# Design review: a minibinder against a MerR regulator

The starting design was a helical minibinder of 78 residues with no reliably predicted position on its target, a DNA-binding transcriptional MerR regulator from Actinomycetota. The target sequence may represent just one domain of that protein.

Starting design: MDLEEFAKELEKFLDEFVKENPGDEEKLAGLFQGMLAGFNGLFRIYKKIGDEEAAKEIQKYKDAFIEIFRKLMKKLKQ

Target: MRIGDLSAATGASARSLRYYEEQGLLSSDRGPGGQRRYPESATERVGLIRTLLAAGLSTSAIADVLPCVADEAIRTPWLSARLTEELRRIEAQMAELRRTHEILAGLVENYTIAVDDPPLAGELHGSAGDLRQ

Predicted structure:
């Protein structure tokens, strides 16, 4: 199939498909007119690449796991351990994002005031920024 | 070495490896991952230096390795 057909079948843009090929995750041949041609199995392979990208894996990590993800015949307990390692990395990122959210929520609370006028930059106290006192 | 010679020598090597490490799935998985990382590393090096033909050649060797390993795993699971 040509790159346009693969793009339509997978929802991946042609730019993304060329990027996957440049990263060694996807292969194509050249047809009679010099256009890229993909095997029918490429549809499933692109779906796997997109799933692993959505899971937060880098393209180099994907290159290392993709053969085992794509083929049960060569799947070993190593794959589970490797994906668990990535899961732990995501869990750590979630914890850090939660902390960031708590800090920002606290700042919002501190700088939110109940006034009819818009607050000056850096003033969030509800006793109002009336400095004429 | 051409691709056919590589495949033949690789099958011989893998058969010997299994004989020397019977039933050791962890060691076999380690060998596979080490070799795969090697091919992927060489691919990235050739891409970085702009040698597109070498990068393409490495992918052919990687694909042959994966296919041979797939055949081995199917044989061992029978």
């Amino acid at each position: 199939m040509r790159i346009g057909d693969l793009s339509a079948a997978t929802g991946a843009s042609a730019r993304s498909l060329r990027y996957y090929e440049e990263q060694g995750l996807l292969s194509s041949d050249r047809g009679p007119g010099g256009q890229r041609r993909y095997p029918e199995s490429a549809t499933e392979r692109v779906g796997l690449i997109r799933t692993l990208l959505a899971a937060g894996l880098s393209t180099s990590a994907i290159a290392d796991v993709l053969p085992c993800v794509a083929d049960e015949a060569i799947r070993t307990p190593w794959l589970s351990a490797r994906l668990t390692e990535e899961l732990r990395r995501i869990e750590a990122q979630m914890a850090e994002l939660r902390r960031t959210h708590e800090i920002l929520a606290g700042l919002v609370e501190n700088y939110t005031i109940a006034v009819d006028d818009p607050p000056l930059a850096g003033e969030l106290h509800g006793s109002a920024g009336d400095l004429r006192q | 070495m051409d691709l056919e010679e590589f495949a033949k020598e690789l099958e011989k090597f893998l058969d010997e490896f299994v004989k020397e490490n019977p039933g050791d799935e962890e060691k076999l998985a380690g060998l596979f991952q080490g070799m795969l990382a090697g091919f992927n590393g060489l691919f990235r090096i050739y891409k970085k230096i702009g040698d597109e033909e070498a990068a393409k050649e490495i992918q052919k060797y990687k694909d042959a390795f994966i296919e041979i390993f797939r055949k081995l795993m199917k044989k061992l699971k029978q």

Every structure and effect described here was computed, and none was measured. Each trial altered the best design so far, called the incumbent, and was compared with it.

## Trial 1: K77→R

Putting K77→R into the binder raised its predicted affinity. The design now took up a defined pose, with R77, in helix 3, hydrogen bonding to the backbone of target loop residues A73 and R75. Arginine spreads its hydrogen-bond donors more widely than lysine, which probably helped it span these backbone groups. The variant became the incumbent.

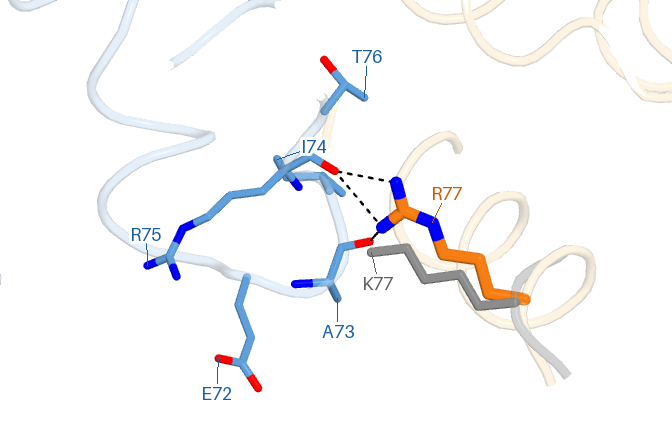
K77→R beside target E72, A73, I74, R75 and T76, with the old side chain gray, the new one orange and target residues blue. Each close-up shows one of several predicted models, with close polar atoms joined by dashes; only those that persist from model to model count as bonds in the text.

## Trial 2: R70→Y

The prediction for R70→Y was much weaker binding. In helix 3, R70 had rested against target D71, A73 and I74 and formed a salt bridge with D71. Tyrosine cannot supply that positive charge, a plausible reason why the variant could no longer be placed with confidence. R70 stayed.

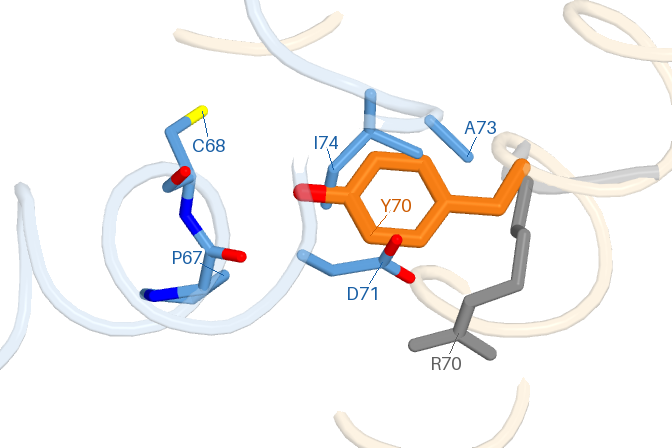
R70→Y laid onto the earlier design's pose, with target P67, C68, D71, A73 and I74.

## Trial 3: F43→P

Variant F43→P, modelled against the target, showed a large loss of affinity. The ring of F43, in helix 2, had covered target E22, Q23 and G24, whereas the proline variant had no dependable pose. Proline both removes that broad surface and interrupts a helix's backbone hydrogen bonding, and either could have been responsible. The substitution was dropped.

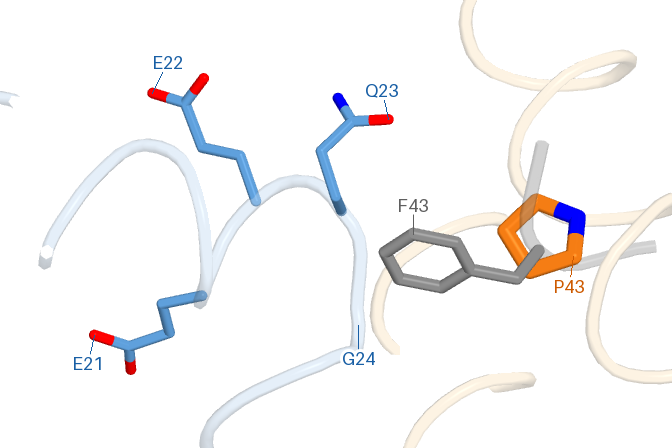
F43→P with target E21, E22, Q23 and G24.

## Trial 4: F32→Y

The computed effect of F32→Y was strongly unfavorable for binding. F32, in helix 2, had only grazed target P67, C68 and I74, yet adding a hydroxyl left the binder's placement uncertain. This largely nonpolar patch may have offered the polar group no partner to make up for lost water. Phenylalanine was retained.

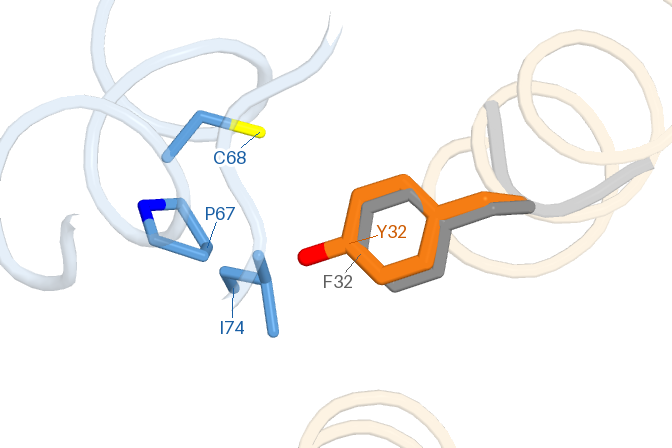
F32→Y with target P67, C68 and I74.

## Trial 5: Q33→R

Introducing Q33→R brought a steep decline in predicted binding. Q33, in helix 2, had lain against target W78, and with arginine no convincing pose emerged. Although arginine can stack on tryptophan, its greater length or its charge may have been hard to accommodate here. The incumbent stood.

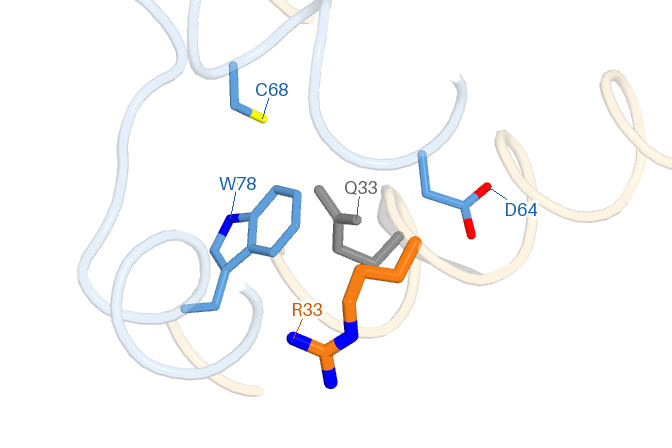
Q33→R with target D64, C68 and W78.

## Trial 6: F32→V

Binding after F32→V was predicted to be far weaker. The light contact of F32 with target P67, C68 and I74 gave way to an unresolved pose. Valine is nonpolar but short, and its branching suits helices poorly. Together with the tyrosine result, this suggested that the position needed both reach and a nonpolar tip, and F32 remained.

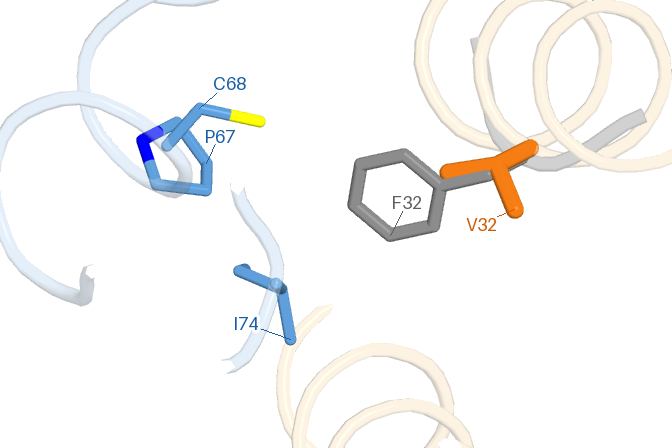
F32→V laid onto the earlier design's pose, with target P67, C68 and I74.

## Trial 7: R77→W

When R77→W went into the binder, modelled affinity fell sharply. R77 had been hydrogen bonded to the backbone of target A73 and R75, and the variant had no trustworthy placement. Tryptophan's rigid ring presumably could not reproduce the reach and donor arrangement of arginine. R77 was kept.

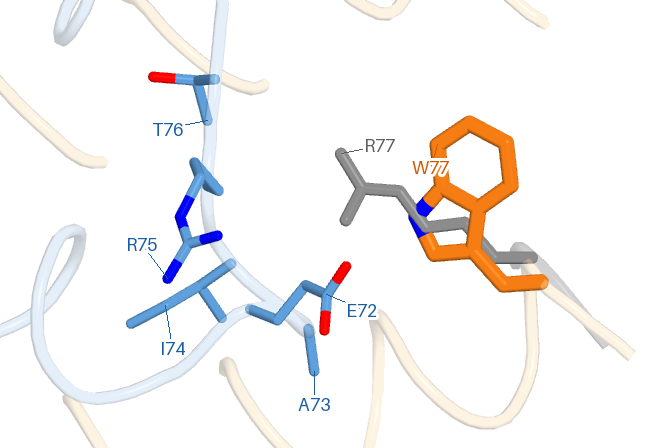
R77→W with target E72, A73, I74, R75 and T76.

## Trial 8: Q33→L and Q59→R

Together, Q33→L and Q59→R were predicted to weaken binding greatly. Binder Q33 had contacted target W78, while Q59, in helix 3, had hydrogen bonded to the backbone of target G24. The variant lacked a reliable pose. Leucine might have fitted poorly, or arginine might have disrupted the hydrogen bond, but the trial could not separate them. Neither was carried forward.

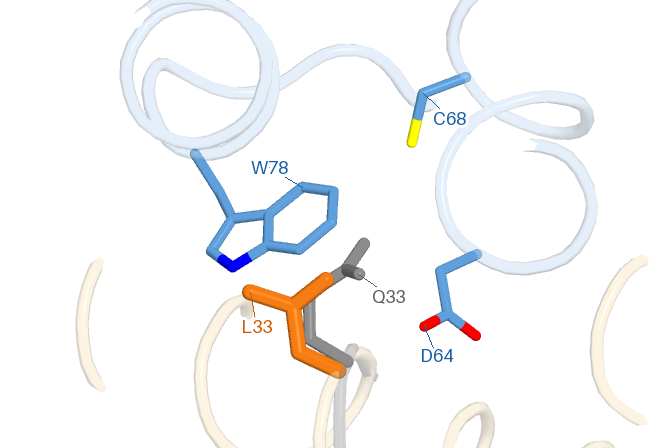
Q33→L laid onto the earlier design's pose, with target D64, C68 and W78.

## Trial 9: A29→G

Assessed against the target, variant A29→G gave a large gain in predicted affinity. A29, in helix 2, had pressed on target T76, whereas glycine only brushed T76 and W78. Elsewhere, binder F32 settled onto target I74, and binder R70 lost its packing against target D71.

Glycine usually costs a helix some stability, so the gain suggested a better fit, perhaps because removing the methyl group let the neighboring phenylalanine seat more closely. This design became the incumbent.

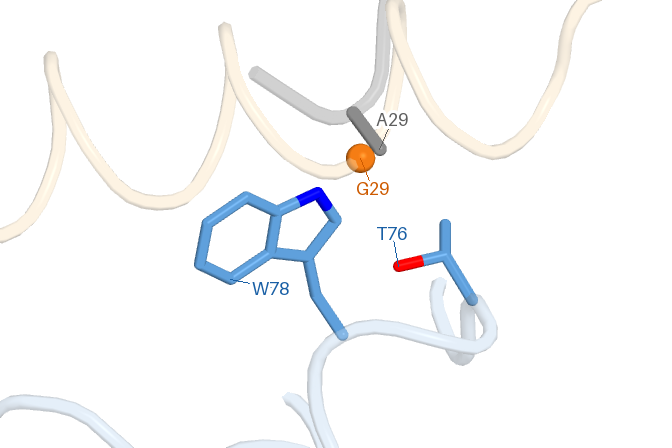
A29→G with target T76 and W78.

## Trial 10: Q33→A

For Q33→A, the modelled effect on binding was favorable. Alanine lay against target W78 as glutamine had, while the hydrogen bond from binder Q59 to target G24 disappeared. A methyl group was apparently enough to meet the tryptophan, without confining a flexible polar side chain. The substitution joined the incumbent.

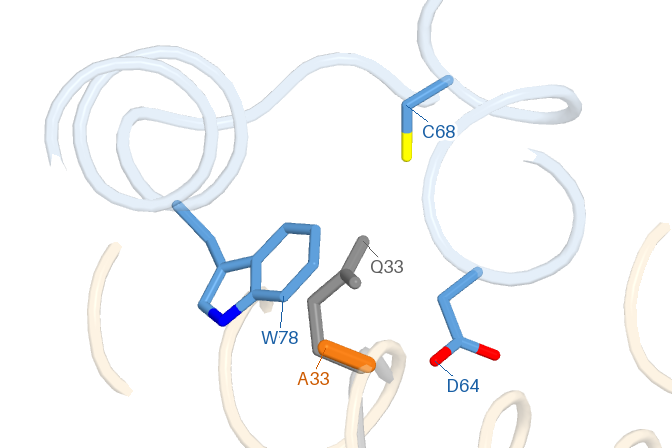
Q33→A with target D64, C68 and W78.

## Trial 11: R44→Y

With R44→Y came a decline in expected binding. R44, in helix 2, had leaned on target S60, and tyrosine found no lasting partner on the target. The bulky ring may have suited this spot poorly, though the contacts alone did not establish a cause. R44 stayed.

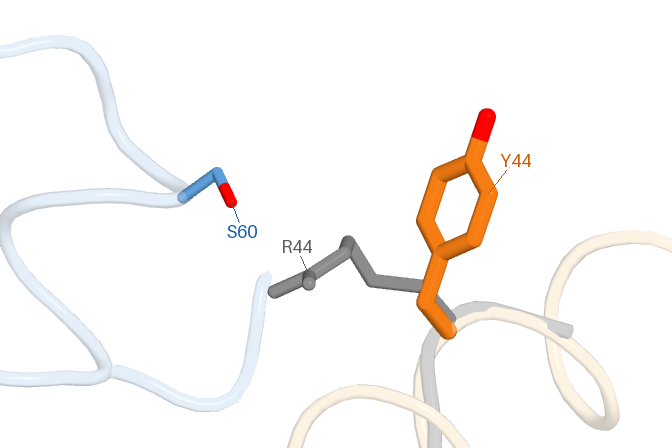
R44→Y with target S60.

## Trial 12: R77→S

Predicted binding after R77→S was much weaker. The hydrogen bonds to the backbone of target A73 and R75 vanished, and serine made no persistent contact. Binder F32 also lost its packing on target I74, although binder Q59 regained its bond to target G24.

Serine was probably too short to reach the loop. Lysine and tryptophan had also fared worse than arginine, which pointed to a need for both its length and its guanidinium group. R77 was retained.

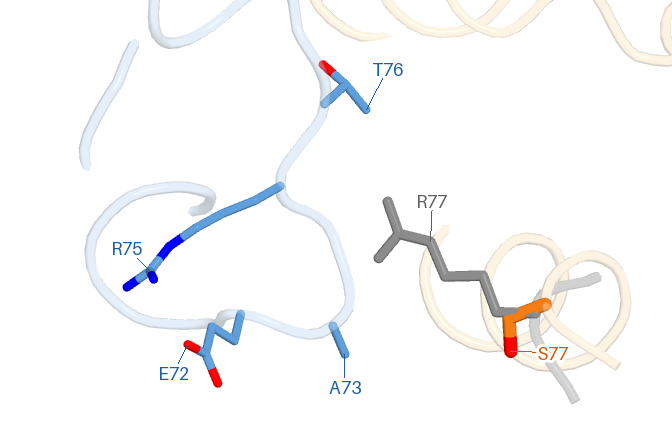
R77→S with target E72, A73, R75 and T76.

## Trial 13: L36→N and K71→N

Putting L36→N and K71→N into the binder raised its computed affinity. In helix 2, L36 had packed against target D64 and P67, and asparagine instead hydrogen bonded to the backbone of target A63 and D64. Binder position 71, in helix 3, had no consistent target contact before or after. Elsewhere, binder F32 gained packing on target P67, binder Q59 recovered its bond to target G24, and binder R70 again rested on target D71.

The new hydrogen bonds made N36 the likelier contributor, but neither substitution was tested alone. Both entered the incumbent.

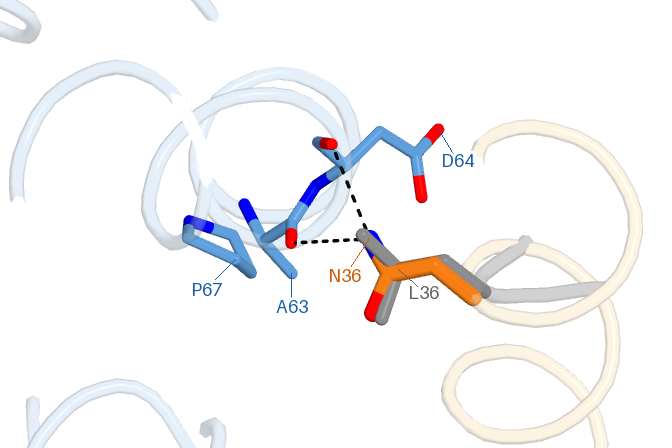
L36→N with target A63, D64 and P67.

## Trial 14: N40→Y and F69→W

The pairing of N40→Y and F69→W was expected to weaken binding severely. N40, in helix 2, had sat against target A63 and hydrogen bonded to its backbone and to target D64. Tyrosine gave up those bonds, reaching the backbone of target Q23 and lying against S60 and A63. In helix 3, W69 contacted target I74 as F69 had. The bond from binder Q59 to target G24 was lost.

Disruption of the polar contacts around N40 was a reasonable explanation, although a cost from the larger ring at position 69 could not be excluded. Both substitutions were dropped.

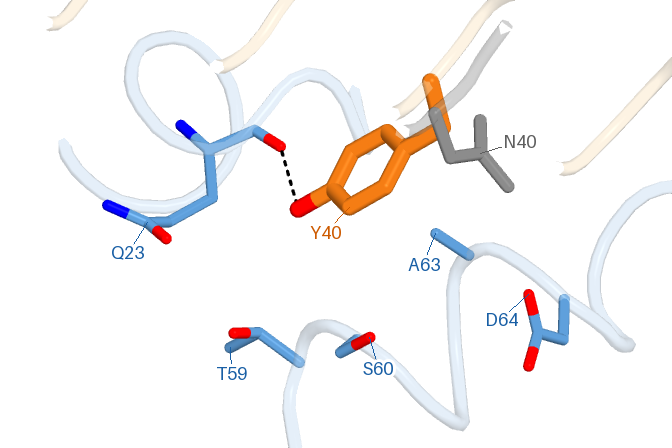
N40→Y with target Q23, T59, S60, A63 and D64.

## Trial 15: A33→Q

The reversion A33→Q, modelled against the target, showed a large loss of affinity. Both side chains lay against target W78, so the contacts did not explain the difference. The result nevertheless agreed with the earlier trials at this position in suggesting a preference for a small residue. A33 remained.

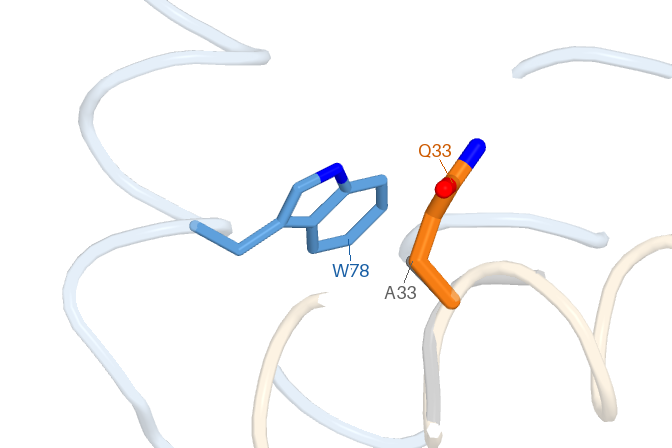
A33→Q with target W78.

## Trial 16: R44→I

The predicted effect of R44→I on binding was roughly neutral. R44 by now only skimmed target S60, and isoleucine rested on target Q23 instead, while binder Q59 lost its bond to target G24. These changes may have offset one another. Unlike tyrosine, tried in an earlier incumbent, isoleucine found an alternative contact, but it offered no clear advantage and was not adopted.

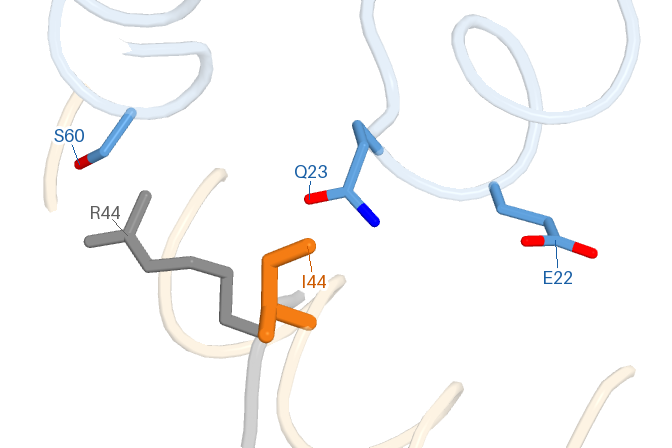
R44→I with target E22, Q23 and S60.

## The final design

The best design overall was the incumbent from trial 13, carrying A29→G, Q33→A, L36→N, K71→N and K77→R. It had a confidently modelled interface along helices 2 and 3, and far stronger predicted binding than the start.

Final design: MDLEEFAKELEKFLDEFVKENPGDEEKLGGLFAGMNAGFNGLFRIYKKIGDEEAAKEIQKYKDAFIEIFRNLMKKLRQ

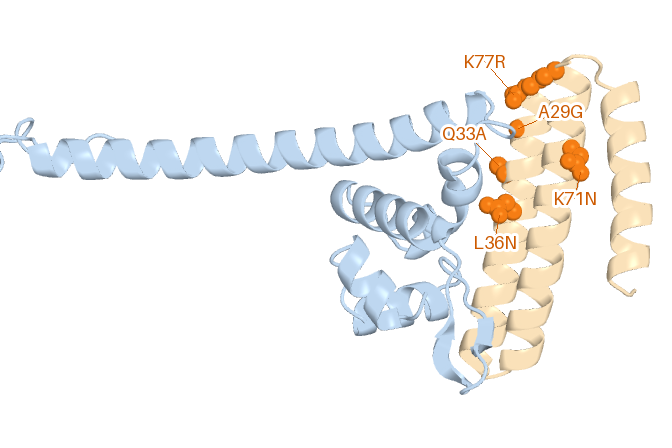
The whole final complex, with the target pale blue, the binder pale orange and side chains that differ from the start as orange spheres.

## What this target wants from a binder

The predictions favored polar side chains able to reach the target's backbone. Binder R77 bonded to target A73 and R75, and binder N36 and N40 to target A63 and D64, although the asparagines were tested only in paired substitutions. Positive charge was favored at binder position 70, opposite target D71.

They also favored phenylalanine at binder position 32, against target P67, C68 and I74, and at position 43, across target E22 to G24, where only proline was compared. Near target T76 and W78, small residues did best: glycine at binder position 29 and alanine at 33.

In the final model, binder I66, F69 and K74 added packing on target P67, I74 and A73, respectively. Binder K47 formed a salt bridge with target E22, while binder E52 placed a like charge near that same glutamate. None of these was tested individually. The bond from binder Q59 to target G24 appeared dispensable, and binder position 44 tolerated isoleucine.

The predictions argued against tyrosine or valine at binder position 32, larger side chains at 33, proline at 43, tyrosine at 44 or 70, the combination of Y40 and W69, and every tested alternative to arginine at 77.